# Design review: a minibinder against SlyA

## The starting design

The target is SlyA, an archaeal transcriptional regulator, and the binder is a helical miniprotein of 78 residues. Every structure and outcome described here comes from computation, with nothing measured at the bench.

Target sequence: MKKFDFENTLGMAIKQSSKSLERAMDIELKELLGLSSGQWKIILALSIEDGFSQKDLAERIFVDSTTLVPIIDSMEKKELVERRTDTKDRRNNRIFLTEKSKSLVDPIMESIFRIRKVVYKNIPEHDLEFARNILKKITENAEFYMAKSNGKTQQPIKQKIRV

Starting binder: MPVEFMSREEKRKYYRRKHFKRAFLEFFDFASRARAAVRANDDDDDDARASLRSFLASLFFLALFFSFSEREVERALS

Predicted starting complex, target first:
């Protein structure tokens, strides 16, 4: 009987690749720009659109709200972001990039492209395009699955995500 | 500065940033639609919710690296 190899699943390959790429970014950007883990992702996300509450920002980048709090506090101390009180809800602060952080967007992008060039070495462009389309399809299917579960009283089938 | 006055290297940087922004906006739309499903499950199974969030974060990060091909950028420069 063939045993299922949980260490060799597509899900594990996705998670391992993502972790390895993120760590490469963290190491390079800490050395070049003094950014800690998570800070560069927040700068990129806010560079597209800022002024989110911390709760909304956490949801946009798939980070737990309690994990985001100390990162934003550190960024504020480093003058990378500023908090402004929400005029509609004074308990809700909205997060904005400072000019210092805006100046970091291009160096962060250059680091992404530099790392991409290294990690894509010896992978034909056709294979990279195929992989991109597969990941996009998987993302869309996950979205569809989550939308079916939203607001319904279905008993969810527990699905263990193995390491 | 209008694109027609940029050097070739300035144009390359501009198109890379443009494609990157589009990929981020597409992912923000996905994340916005997904958050209701994550919230609907948060009081039943914290381990399953955390695992789903981690997997989606992995997909997000890989989508960032696969957001566009360099051939699309070079074609825009032609």
């Amino acid at each position: 009987m063939k045993k299922f190899d949980f260490e060799n699943t597509l899900g594990m390959a996705i998670k391992q690749s993502s972790k390895s790429l993120e760590r490469a970014m963290d190491i390079e950007l800490k050395e070049l720009l003094g950014l800690s883990s998570g800070q560069w992702k927040i700068i990129l996300a806010l560079s597209i659109e800022d002024g989110f509450s911390q709760k909304d920002l956490a949801e946009r980048i798939f980070v737990d709200s309690t994990t985001l709090v100390p990162i934003i506090d550190s960024m504020e101390k480093k003058e990378l972001v500023e908090r402004r009180t929400d005029t509609k809800d004074r308990r809700n602060n909205r997060i904005f990039l400072t000019e210092k952080s805006k100046s970091l967007v291009d160096p962060i992008m250059e680091s992404i492209f530099r790392i991409r060039k290294v990690v894509y070495k010896n992978i034909p462009e056709h294979d990279l395009e195929f992989a991109r389309n597969i990941l996009k399809k998987i993302t869309e299917n996950a979205e569809f699955y989550m939308a079916k579960s939203n607001g319904k009283t279905q008993q969810p089938i527990k699905q263990k995500i193995r390491v | 500065m209008p694109v027609e006055f940029m050097s070739r290297e300035e144009k390359r940087k501009y198109y890379r940033r443009k494609h990157f922004k589009r990929a981020f906006l597409e992912f923000f739309d996905f994340a916005s639609r997904a958050r209701a499903a994550v919230r609907a499950n948060d009081d039943d199974d914290d381990d399953a919710r955390a695992s789903l969030r981690s997997f989606l974060a992995s997909l997000f990060f890989l989508a960032l690296f696969f957001s566009f091909s360099e051939r699309e950028v070079e074609r825009a420069l032609s």

The binder lays two phenylalanine-rich helices against the target. On helix 1, F20, F24 and F28 cover a hydrophobic surface that includes target L44, A45, I48 and M109, while binder R17 and R35 form salt bridges with target D106 and E59. On helix 2, F61 lies against target S18, L21, E22 and W40, and binder F65 sits among target L21, M25, I112, I115 and R116. Both helices touch F62, in a target loop. A binder loop bearing F68 leads into helix 3, where R71 meets target E125.

Mutations always refer to binder positions. Each mutant is built on and compared with the baseline, the best design up to that point.

## The end of helix 2 and the face of helix 1

F66→L leaves predicted affinity about where it was. The phenylalanine, at the end of helix 2, packs against target Y120, R132 and L135, with a backbone hydrogen bond to R132. Leucine keeps Y120 and R132, trades L135 for L128 and A131, and loses that bond as the binder shifts. This patch seems to accept an aliphatic group as readily as a ring. The starting design remains the baseline.

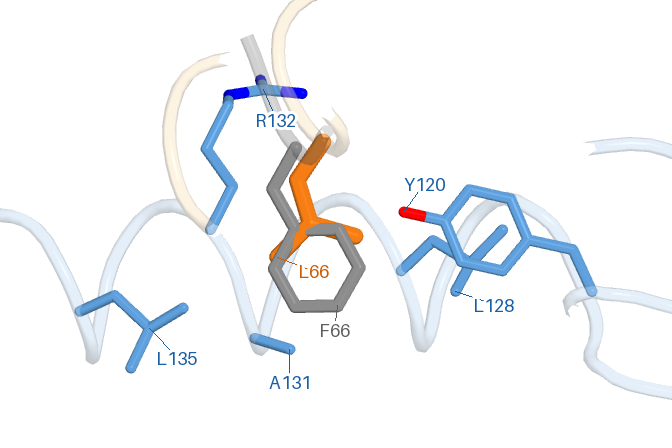
F66→L near target Y120, L128, R132 and L135, with the old side chain in gray, the new one in orange and target residues in blue. These views use one predicted model apiece and draw its polar contacts as dashes; some don't hold up in repeat predictions, and the text doesn't count them.

F24→W + L56→R makes no appreciable difference to predicted affinity. On helix 1, tryptophan keeps target I48 and exchanges L44 for A45 and I61. On helix 2, arginine stays against target F62 and replaces packing on M146 with a salt bridge to E143. The pose moves and binder F28 loses target A45 and I48, so gains and losses may cancel. Neither mutation is kept.

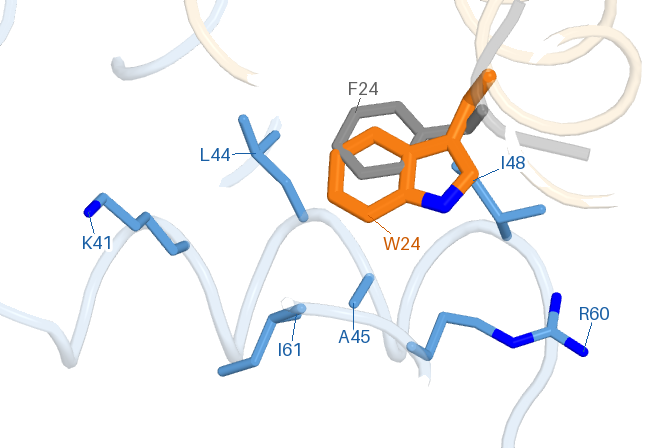
F24→W beside target L44, A45, I48 and I61.

With F66→I, predicted affinity again holds steady. Isoleucine packs on target Y120, L128 and R132, and the backbone hydrogen bond moves from R132 to Y120 in a shifted pose. Taken with the leucine result, this suggests that position 66 is indifferent to the exact shape of its hydrophobic group. F66 stays.

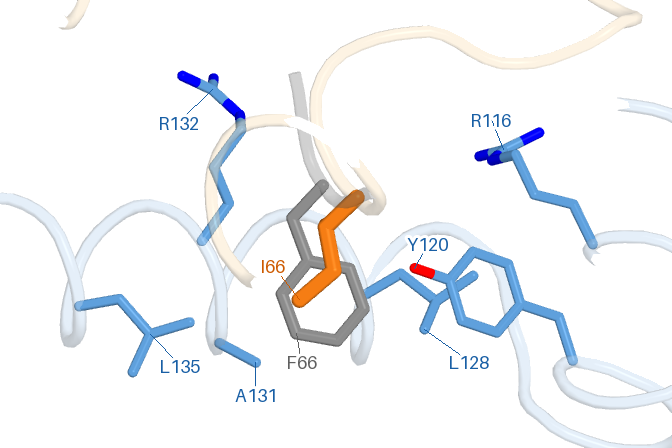
F66→I among target Y120, L128, R132 and L135.

R16→F + F68→H decreases predicted affinity. In the baseline, both binder residues rest on target F113, and the backbone of F68 hydrogen-bonds to target R116. The mutant cannot be placed reliably, so there are no new contacts to interpret. Disturbing two neighbours of F113 may be the cause, but the loss cannot be assigned to either mutation, and both are dropped.

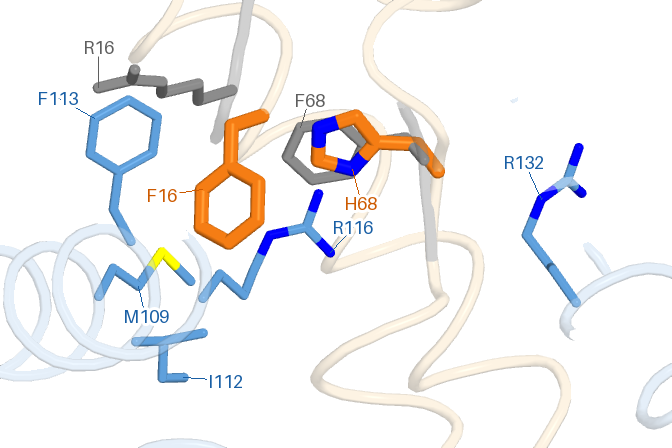
R16→F + F68→H near target M109, I112, F113 and R116.

F30→S has little effect on predicted affinity. The helix 1 phenylalanine packs against target F62, T139, E143 and M146, whereas serine hydrogen-bonds to target E140 in a rearranged pose. Losing a large ring at so little cost suggests that its packing is dispensable, or that the new pose compensates. The baseline is unchanged.

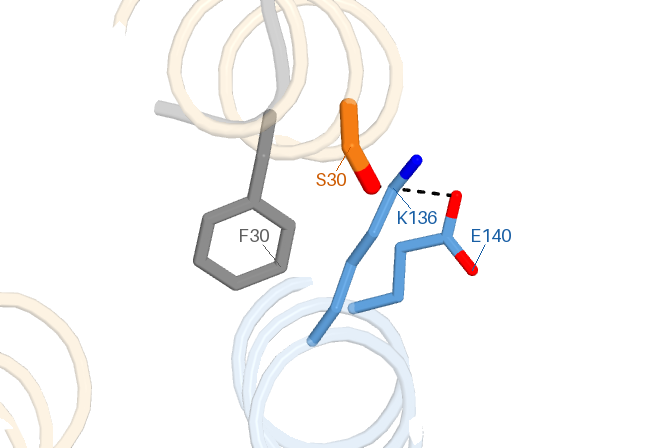
F30→S near target K136 and E140, with the old binder laid onto the new pose.

## The rim and the target's F62 loop

For K13→G + L64→M, predicted affinity is essentially the same. K13, on helix 1, only grazes target E110, and glycine makes no lasting contact. L64, on helix 2, brushes target W40 and I112, while methionine brushes I112 and R116. Such marginal contacts probably leave little to gain or lose, and the pair is set aside.

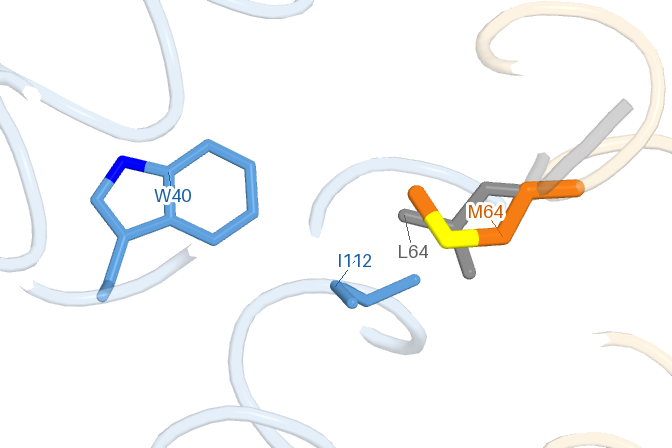
L64→M beside target W40 and I112.

R35→K neither increases nor decreases predicted affinity to any clear degree. This helix 1 arginine packs against target E59 and forms a salt bridge with it. Lysine retains the packing and the charge without the bridge, which implies that this particular ion pair contributes little. R35 is retained.

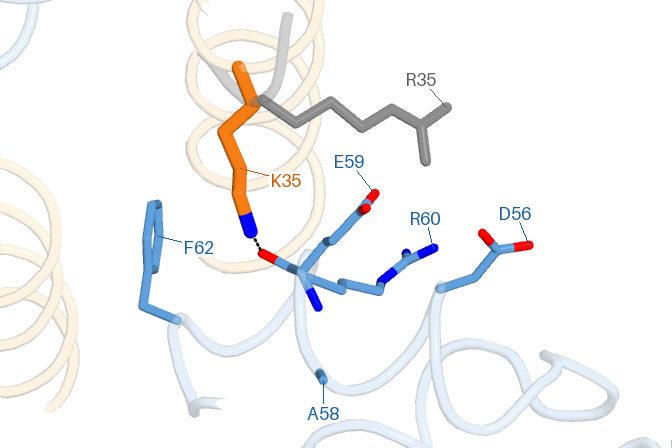
R35→K near target E59, R60 and F62.

After L56→I, predicted affinity is about level with the baseline. Leucine touches target F62 and M146, but its branched isomer reaches only F62. As the arginine mutant also hinted, the M146 contact appears optional. Leucine stays.

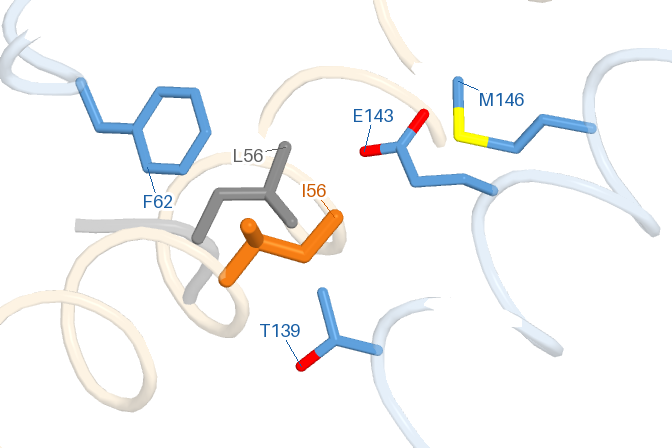
L56→I near target F62, E143 and M146.

## The middle of the two helices

F55→A increases predicted affinity. The phenylalanine on helix 2 packs against target I14, while alanine has no persistent contact with the target. Elsewhere, binder F60 gains target F62, binder F24 loses target L44, and binder F28 loses target A45 and I48. These contacts do not readily explain the gain, though removing a bulky ring may let the helix settle more favorably. This mutant becomes the baseline.

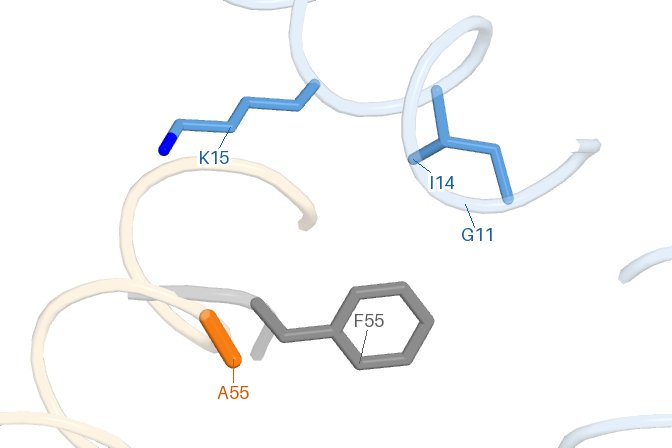
F55→A near target G11, I14 and K15.

With F24→L, predicted affinity increases again. The baseline phenylalanine contacts target A45 and I48, and leucine contacts just I48. Meanwhile binder R39 gains a salt bridge with target E59, and binder A57 and F61 pick up target F62 and S18, respectively. A compact hydrophobe may allow better seating elsewhere, consistent with the lack of benefit from the earlier mutant containing tryptophan. L24 is carried forward.

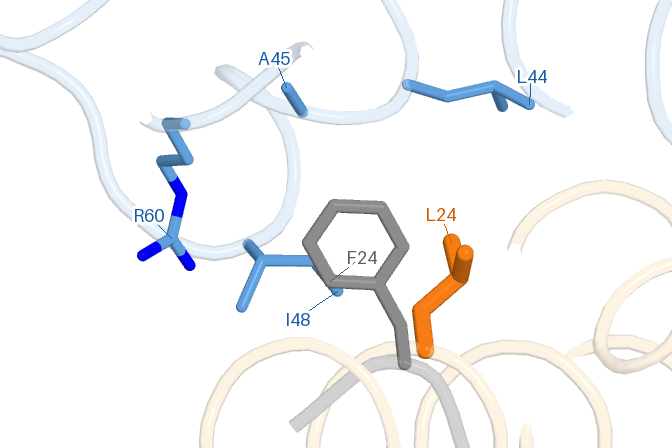
F24→L against target L44, A45, I48 and R60.

F61→L brings an increase in predicted affinity. The ring on helix 2 touches target S18, L21, E22, W40 and K41, and leucine keeps S18, E22 and W40. No new contact accounts for the result. One possibility is that this partly polar site accommodates a smaller, more flexible side chain with less strain. L61 joins A55 and L24 in the baseline.

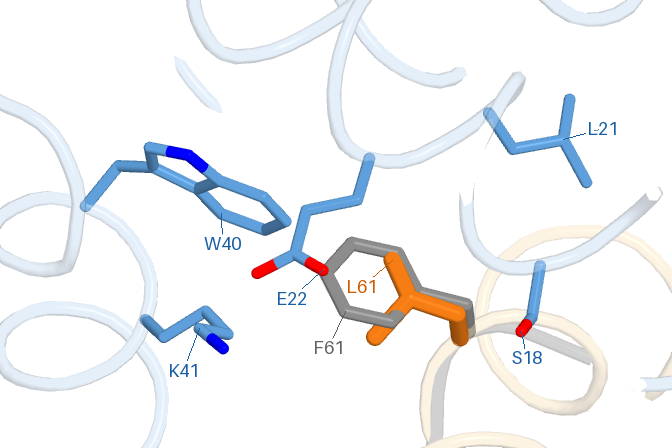
F61→L among target S18, L21, E22, W40 and K41.

Predicted affinity decreases with L56→E. Glutamate still lies against target F62, as leucine does, but binder R53 loses target D64 and binder A57 loses target F62. Isoleucine and, in a double mutant, arginine were tolerated here on the starting design, so the likely problem is negative charge in particular. A carboxylate is a poor partner for an aromatic face in a loop that also carries the acidic D64. The mutation is discarded.

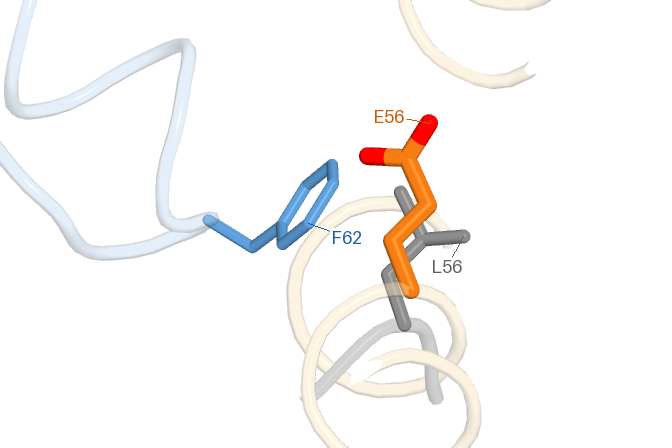
L56→E beside target F62.

## Around the target's D106–R116 helix and I48

R17→K leaves predicted affinity practically unchanged. At this helix 1 position, both side chains form a salt bridge with target D106 and pack against target M109. Each offers a positive charge on a long aliphatic stem, which seems sufficient here. The baseline keeps arginine.

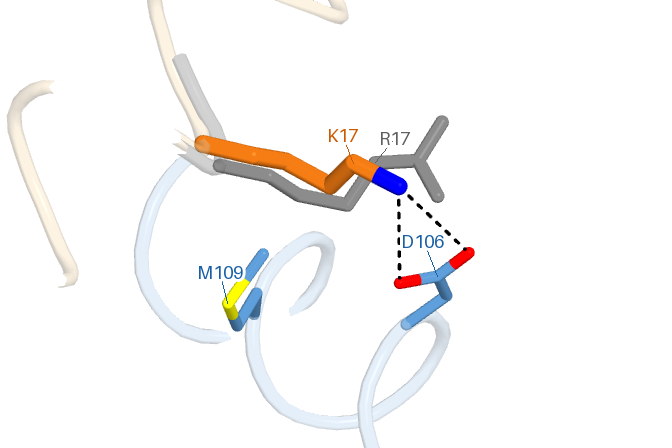
R17→K beside target D106 and M109.

F65→W sharply decreases predicted affinity. Tryptophan, near the end of helix 2, touches the same target residues as phenylalanine: L21, M25, I112, I115 and R116. However, the backbone hydrogen bond switches from target R116 to Y120, and more distant contacts go, including binder K21 with target I48 and binder F28 with target F62. The larger indole probably overfills the pocket and disturbs the wider fit. F65 stays.

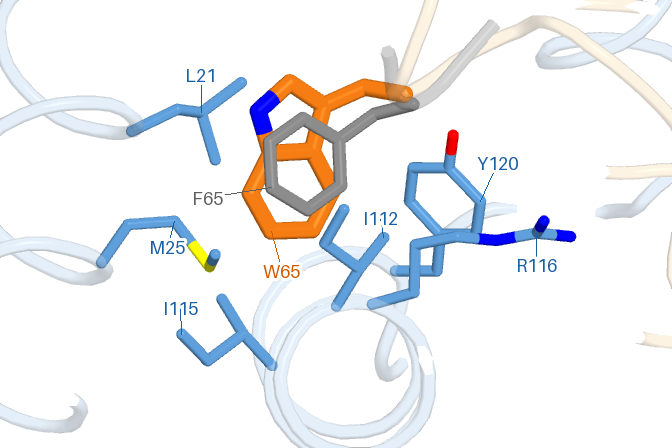
F65→W among target L21, M25, I112, I115, R116 and Y120.

K21→Y produces no clear change in predicted affinity. The helix 1 lysine packs on target I48. Tyrosine keeps that contact, adds target M109 and hydrogen-bonds to target S47, while binder A57 loses target F62. The extra local contacts yield no net benefit, suggesting that lysine's aliphatic stem already covers this edge adequately. Tyrosine is not adopted.

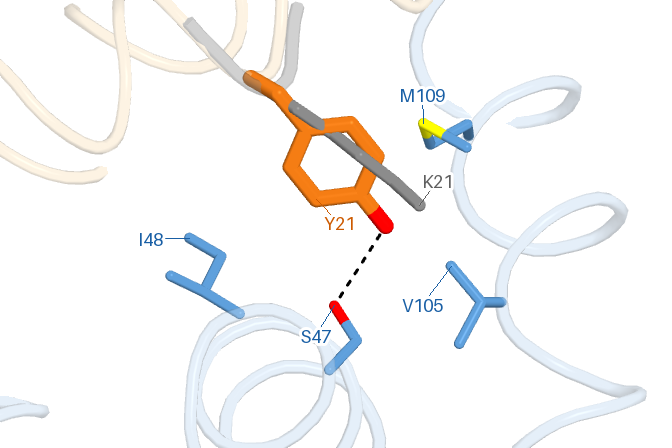
K21→Y near target S47, I48, V105 and M109.

With F28→Y + S58→K, predicted affinity increases. On helix 1, tyrosine keeps target A45 and R60 but lets go of F62. On helix 2, lysine replaces serine's hydrogen bond to target S18 with packing against K15 and S18. Binder R17 also gains a salt bridge with target E110 and contact with F113, although binder R53 loses its bridge to target D64. The benefit could come from either mutation or both, and they enter the baseline together.

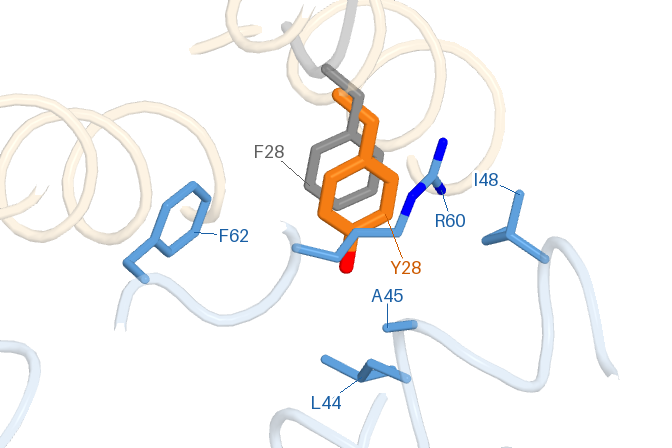
F28→Y near target A45, I48, R60 and F62.

R17→L + Y28→E causes a large decrease in predicted affinity. Baseline R17 pairs with target D106 and E110 and packs on M109 and F113, while binder Y28 rests on target A45 and R60. No dependable bound structure emerges for the mutant. Leucine cannot form those salt bridges, and glutamate swaps an aromatic packing surface for a charge. Either could be responsible, and neither is kept.

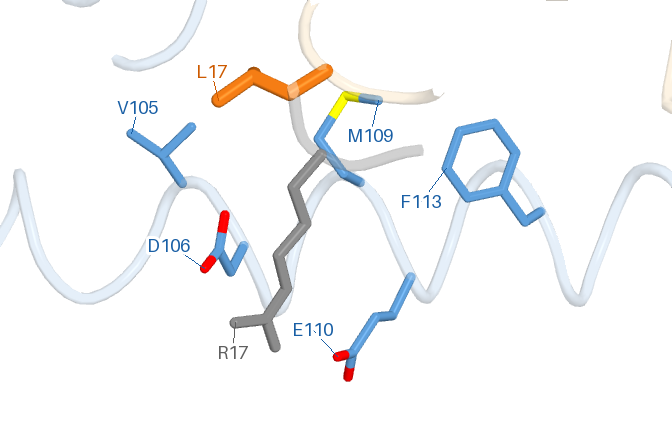
R17→L near target D106, M109, E110 and F113.

Predicted affinity decreases steeply with R16→D. The helix 1 arginine packs on target F113 despite lying near the like charge of target R116. Aspartate removes that repulsion and still touches F113, but neighbouring binder R17 loses its packing on target D106 and F113. Arginine's long, positively charged side chain may help position this end of the helix, a reading compatible with the earlier decrease for the mutant containing F16. R16 is retained.

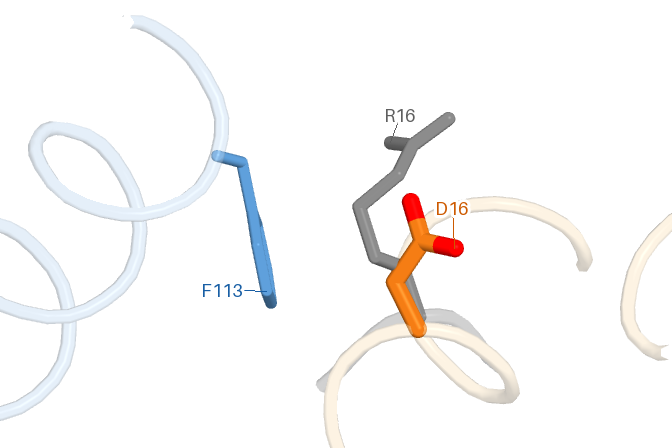
R16→D beside target F113.

## What SlyA wants from a binder

The best design carries F24→L + F28→Y + F55→A + S58→K + F61→L. Its predicted affinity is far higher than that of the starting design, and its interface is modelled with confidence.

Final binder: MPVEFMSREEKRKYYRRKHFKRALLEFYDFASRARAAVRANDDDDDDARASLRSALAKLFLLALFFSFSEREVERALS

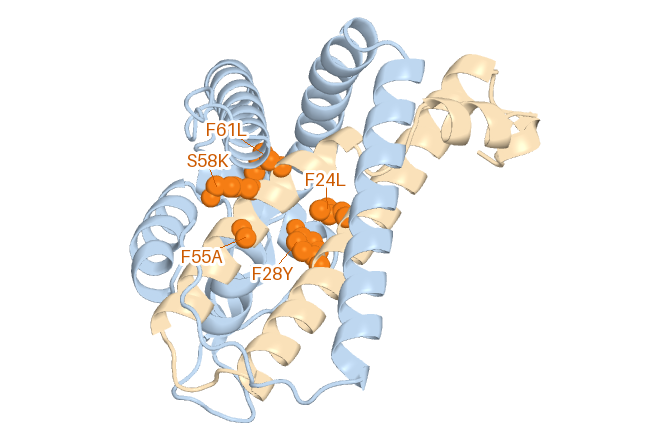
The final complex, with the target in pale blue, the binder in pale orange and side chains that differ from the start as orange spheres.

The predictions favor phenylalanine at binder position 65, in the pocket formed by target L21, M25, I112, I115 and R116. On helix 1, they favor arginine at 16 against target F113, and a long positive side chain at 17 facing target D106 and E110. Binder F20, packed on target L44, M109, I112 and F113, completes this patch, although it is never mutated.

Elsewhere the predictions favor less bulk: leucine at binder position 24 against target I48, leucine at 61 beside target S18 and E22, and alanine at 55. Binder Y28 and K58 are supported as a pair. Position 56 accepts leucine or isoleucine against target F62, and positions 21, 30, 35 and 66 tolerate the substitutions tried.

The predictions argue against tryptophan at binder position 65, aspartate at 16 and glutamate at 56, and against the combinations R16→F + F68→H and R17→L + Y28→E. Overall, they favor side chains sized and charged to suit their sites, even where that means touching less of the target.